Mutants of a minibinder against a Thermomonosporaceae acyl dehydratase

The target was an acyl dehydratase from Thermomonosporaceae.

Target sequence: MSGAPPVEGFTVTPGPVQLFAFSAATWNPHRVHYDADYCREVEDYPGVVVPGPLQGSWLLELAEAWARRAGLRVESIEYRNVRPAFCGAELAVGGRVVQGPPEASLELWVASPDGERHCVAAAHARPPG

Starting binder sequence: MEIPIAAKQVELKNGKIVLLLVYPDPDSDDDGYKVEILLSSKEDDDFPVYKIIIARSDELDKENPDPDDVIELAIKKANEKL

Here is the predicted structure of the unmutated complex.
């Protein structure tokens, strides 16, 4: 987008300690977020599910880093979890500018290396003040 | 990834429930705070949508606001926007 820096994505590989700590701090006791045996035996998942709000926190981190470089502040983000993501998976946190400053909007995502999306989001940013 | 220093569930005037997550604000010049106001809502039966709006210490006309000051701002902001 003209006049706006590109979104510089990053990768994460969430581990079990991080998932446990996040679930505890946010009072999210859902068993799929900390109990691998439950996930495999009851839900037929290959492992512990990464909480949706943790993915939201990564997306917000990306949006805030972009906004700092663009001289803006994030006003809001809206996201949807569309496919479970699992502990230990390498995930790409990416995005693109949809509309540049002064009232910018971003499309953001969490995706696996094959491009399959786990979380999709829109963020809005504005000048400070 | 940072862990919030406080979390609080609040019912808004319109009956919606939000989760407030308080963090130190890394973009603050004055060691301020930000509050992420998280609303989950259903767009259909099985797929919640999450929205975050943000309240920050520097939106307050008060020197050295504490986390409770920013929480109060966040509640006001949530009632106005959500």

However plausible they seem, all structures and binding effects described here were computed rather than measured.

1. P4S and Y50E, made together in the starting binder, were expected to hurt binding severely. The mutant could not be placed reliably on the target. In the parent, binder Y50, on the fourth strand, lay against target P53 and Y79 and formed a backbone hydrogen bond with Y79, while binder loop residue P4 only grazed target T26. Exchanging a ring for a charge on a largely nonpolar patch may have been costly, although the two mutations were not separated.

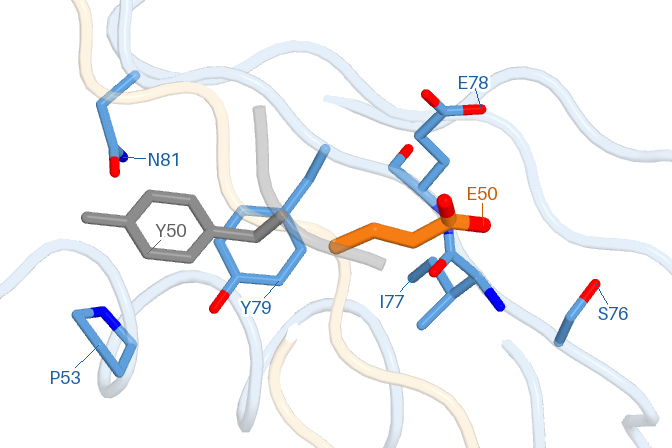
Y50E, with the mutant overlaid on the parent's pose, showing the old side chain in gray, the new one in orange and target residues, including P53 and Y79, in blue. In every panel, a dashed line is a polar contact in that particular model; the discussion ignores those that don't recur across predictions.

2. The combination of E43Q, V49A and I52R was expected to hurt relative to the starting binder, and gave no dependable pose. Binder E43 had made no steady contact, but V49 had rested on target E78 and R80, and binder I52 on target I77 and Y79. Alanine would offer less packing surface, and arginine would bring a charge to a hydrophobic site; either could have contributed.

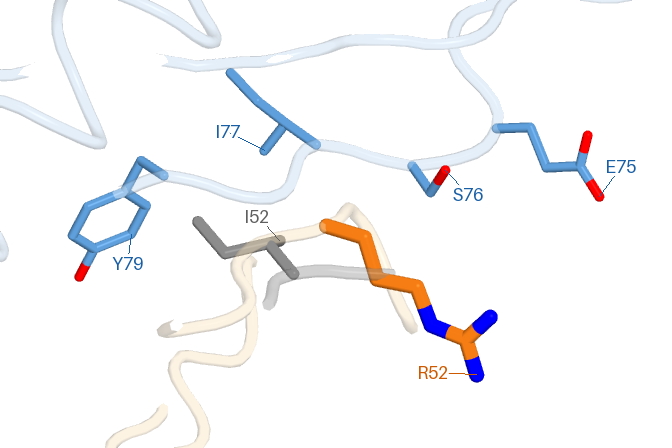
I52R beside target E75, S76, I77 and Y79.

3. Y50W with I54K was also expected to hurt, so the starting binder remained the parent. The mutant's position on the target was uncertain. Binder I54 had packed against target L60 and V74, aliphatic neighbours that offer little to a lysine's charge. Tryptophan may also have been too bulky beside target P53 and Y79.

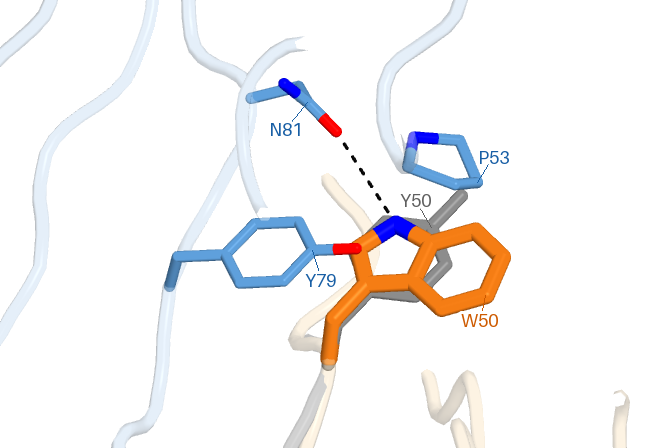
Y50W beside target P53, Y79 and N81.

4. L19Q and R56Y were expected to help greatly, and this mutant became the parent. Binder R56, on the fourth strand, had formed a salt bridge with target E64 but sat near the like charge of target R73. Tyrosine packed against target R73 and V74 and kept the hydrogen bond to the V74 backbone. Relief of repulsion plausibly outweighed the lost salt bridge. L19Q, on the second strand, gave up a faint contact with target T26, and its share of the gain was unknown.

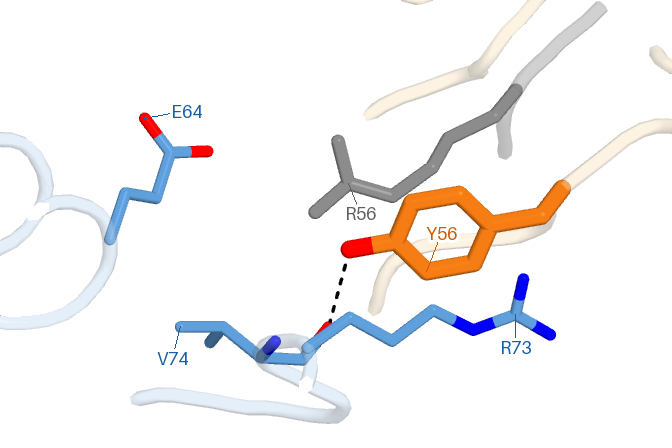
R56Y with target E64, R73 and V74.

5. In the new parent, Y50F and I54Y were expected to hurt badly. Binder F50 kept the contacts of tyrosine with target P53 and Y79. Binder Y54 retained the backbone hydrogen bond to target E75 and reached target L60 as well as V74, while binder Y56 lost its packing against V74. A large ring at position 54 may have crowded this part of the interface, but such modest contact changes did not account for the size of the effect.

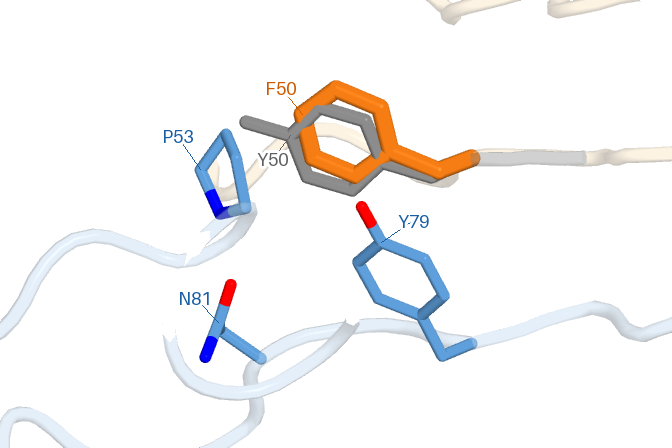
Y50F with target P53, Y79 and N81.

6. K34H, V49T and Y56H were together expected to hurt severely, and no reliable complex emerged. All three sites had engaged the target: binder K34 through a salt bridge to E64, binder V49 by packing against E78 and R80, and binder Y56 through R73 and V74. Histidine, being short and mostly neutral, was probably a poor substitute for lysine and may not have matched the reach of tyrosine.

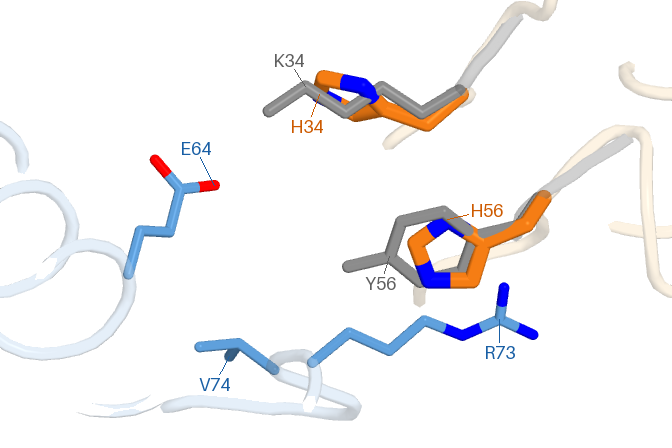
Y56H and K34H, overlaid on the parent's pose, with target E64, R73 and V74.

7. The next mutant carried K51N, Y56L and E59K, which were expected to hurt. Binder L56 still met target R73 but lacked tyrosine's packing and hydrogen bond with target V74. The salt bridge from binder D58 to target R73 also disappeared, perhaps because K59 added positive charge to the same binder loop. Binder N51 preserved the contact with target E78, making it the less obvious cause.

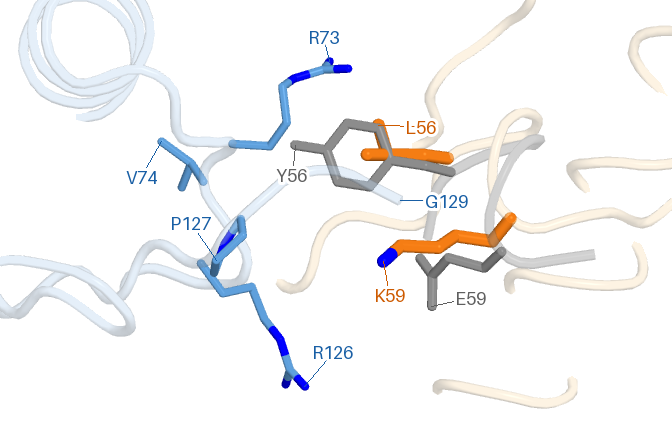
Y56L and E59K with target R73, V74, R126, P127 and G129.

8. A7S, D27Y and I52V were expected to help, and all three were carried forward. Binder loop residue D27 had formed a salt bridge with target R68. Tyrosine instead spread over target E64, A67, R68 and R73 and hydrogen-bonded to the backbone of target V74. This broader packing was a likely source of the gain, though it was not tested alone. Binder V52 kept both the packing and the backbone pairing with target I77, while binder S7 brushed target A25, T26 and W27.

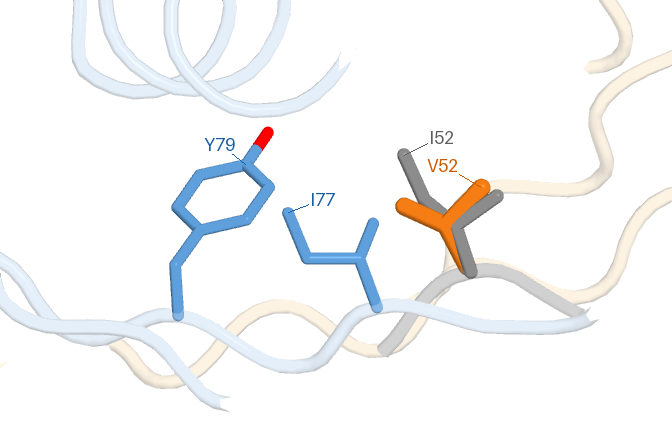
I52V next to target I77 and Y79.

9. Against that parent, S7V, F47Y and Y56Q were expected to hurt. Binder Y47 extended its loop's contact from target V82 to N81, R83 and P84, and binder position 7 stayed peripheral. Binder Q56 hydrogen-bonded to target R73, but gave up the ring's packing there and the bond to the target V74 backbone. Binder Y27 also came away from target E64. These losses may have outweighed the wider contact at position 47.

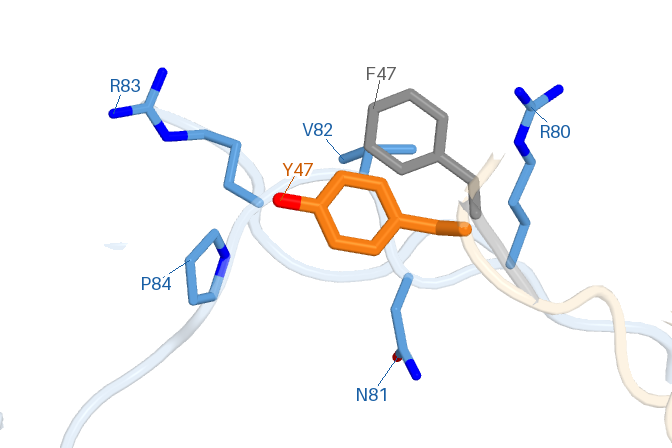
F47Y alongside target R80, N81, V82, R83 and P84.

10. Introducing E2G and I54P was expected to help, and the result became the parent. Glycine removed a binder carboxylate from the vicinity of target E64, and the neighbouring loop packed more widely, with binder I3 reaching target A21 and F22 and binder P4 reaching F22. Binder P54 stayed against target V74 and E75 but lost target L60 and the backbone hydrogen bond with E75, consistent with proline's lack of an amide hydrogen. The contacts suggested a benefit from reduced repulsion, without excluding one from proline.

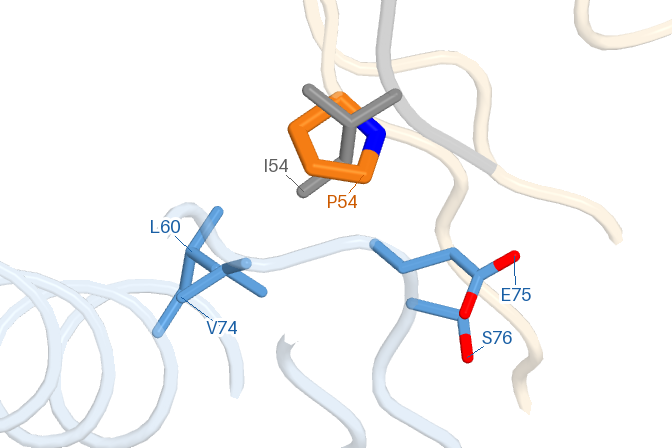
I54P with target L60, V74, E75 and S76.

11. E36A, V52P and D58V were expected to hurt greatly, and left the binder without a trustworthy placement. In the parent, binder V52 had paired its backbone with target I77, binder E36 had touched target L60, and binder D58 had formed a salt bridge with target R73. A further proline in the fourth strand probably disrupted strand pairing, while valine could not maintain the salt bridge.

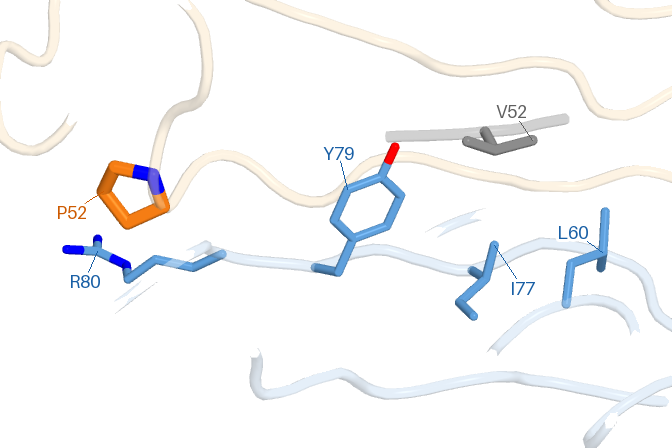
V52P, overlaid on the parent's pose, with target L60, I77, Y79 and R80.

12. The reversions S7A and P54I, combined with binder mutation L60I, were expected to hurt. Binder I54 regained target L60 and the backbone bond to target E75, and touched target S76, but no longer packed against V74 or E75. Binder position 7 remained marginal, and binder position 60 had no steady contact before or after. The result was compatible with proline favoring a useful local shape, although the contacts gave no clear explanation.

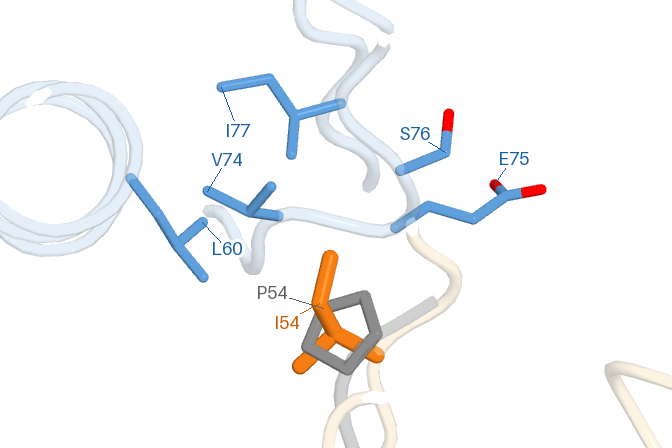
P54I with target L60, V74, E75, S76 and I77.

13. D44T and E59S were expected to make little difference, and the parent was retained. Binder loop position 44 made no steady target contact in either form. Binder S59 lost the packing of glutamate against target R73, which suggested that this contact was dispensable.

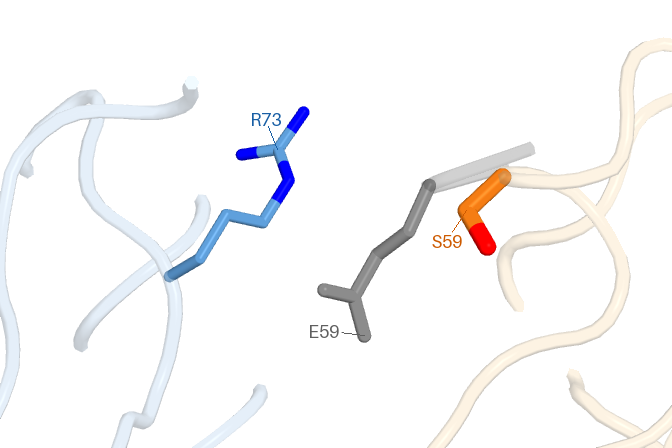
E59S near target R73.

14. Together, Q19D, P48L and Y56E were expected to hurt severely. In the parent, binder Y56 had packed against target E64 and R73 and hydrogen-bonded to E64. Glutamate held no steady contact, possibly because E64 repelled it. Binder D19 also lost the hydrogen bond that Q19 had by then formed with the backbone of target T26, whereas binder position 48 only skimmed the target with either residue.

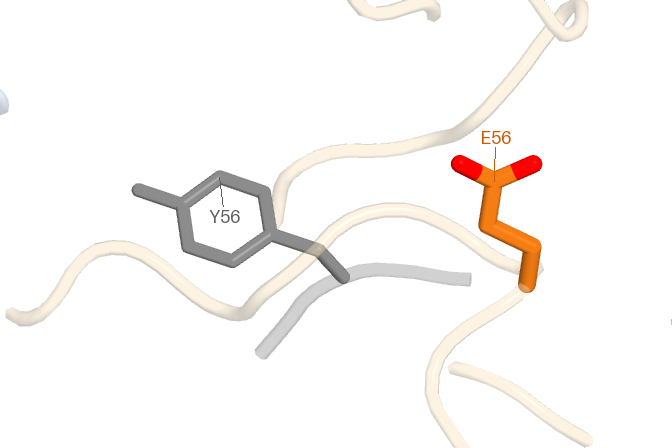
Y56E, with the parent overlaid on the mutant's pose and no target residue near enough to be drawn.

15. The pair Q19M and V52D was expected to hurt. Binder M19 lacked the side-chain amide that had bonded to the backbone of target T26. Binder D52 preserved both backbone pairing and packing with target I77, but placed a carboxylate against a hydrophobic side chain. A similar set of contacts may thus have concealed the cost of taking a charge out of water.

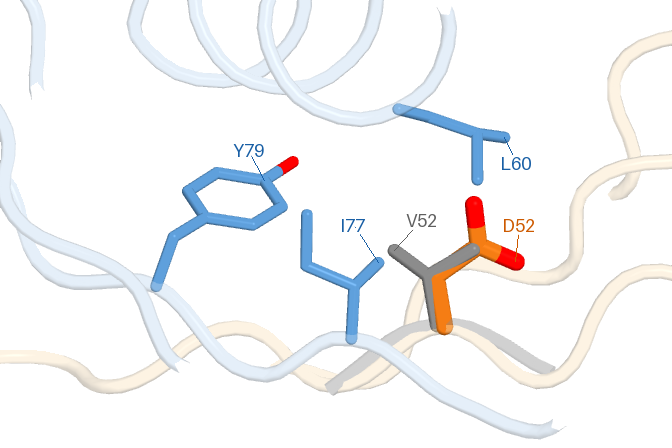
V52D beside target L60, I77 and Y79.

16. V52K with Y56T was expected to hurt badly. Binder K52 kept its backbone bond with target I77, packed against target G56 and Y79, and hydrogen-bonded to target S57 and the P53 backbone. None of these partners supplied an opposite charge, so partial burial of the lysine may have been unfavorable. Binder T56 also lost tyrosine's contacts with target E64 and R73, and the two effects could not be distinguished.

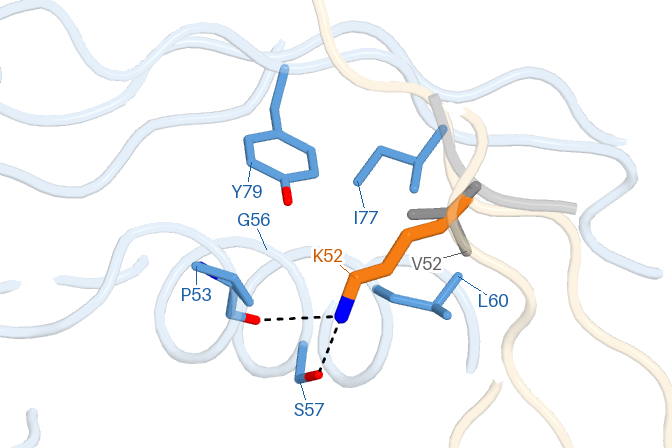
V52K among target P53, G56, S57, L60, I77 and Y79.

17. P4L and Y50M were expected neither to help nor to hurt appreciably, and were not carried forward. Binder L4 still lay against target F22 and A25, though no longer T26. Binder M50 lost target P53 but kept its packing and backbone bond with target Y79. A flexible nonpolar side chain therefore seemed able to replace the ring, at least alongside L4.

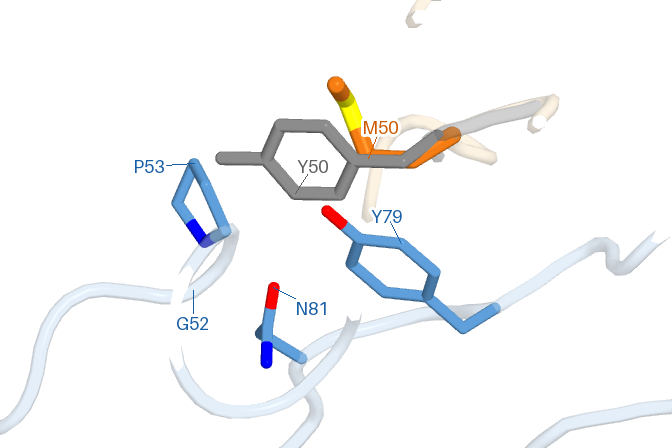
Y50M with target G52, P53, Y79 and N81.

The best design overall was mutant 10, which carried E2G, A7S, L19Q, D27Y, I52V, I54P and R56Y. Its interface was modelled with confidence, and it was predicted to bind far better than the starting binder.

Final binder sequence: MGIPIASKQVELKNGKIVQLLVYPDPYSDDDGYKVEILLSSKEDDDFPVYKVIPAYSDELDKENPDPDDVIELAIKKANEKL

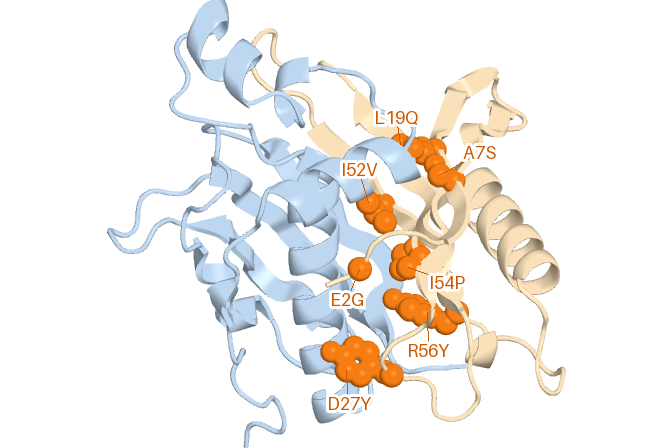
The whole final complex, with the target in pale blue, the binder in pale orange and the side chains that differ from the start as orange spheres.

The predictions favored a binder strand paired with the target strand running from R73 to N81, with backbone hydrogen bonds from binder positions 50 and 52 to target Y79 and I77. Along this binder strand, the preferred residues were valine at 49, tyrosine or methionine at 50, a small aliphatic residue such as valine at 52, proline at 54 and tyrosine at 56. Beside the strand, the favored design met target E64 and R68 with a tyrosine at binder position 27, and matched binder K34 to target E64 and binder D58 to target R73. It also had glycine at binder position 2, nonpolar residues at 3 and 4 against target F22, and glutamine at 19 bonded to the backbone of target T26.

Because mutations always came in groups, these single-site preferences remained inferences. The predictions disfavored mutants with a charge at binder position 50, 52 or 54, proline at 52, a bulky ring at 54, or any tested replacement of Y56. They also argued against placing like charges near target E64 and R73, where uncharged aromatic packing was favored.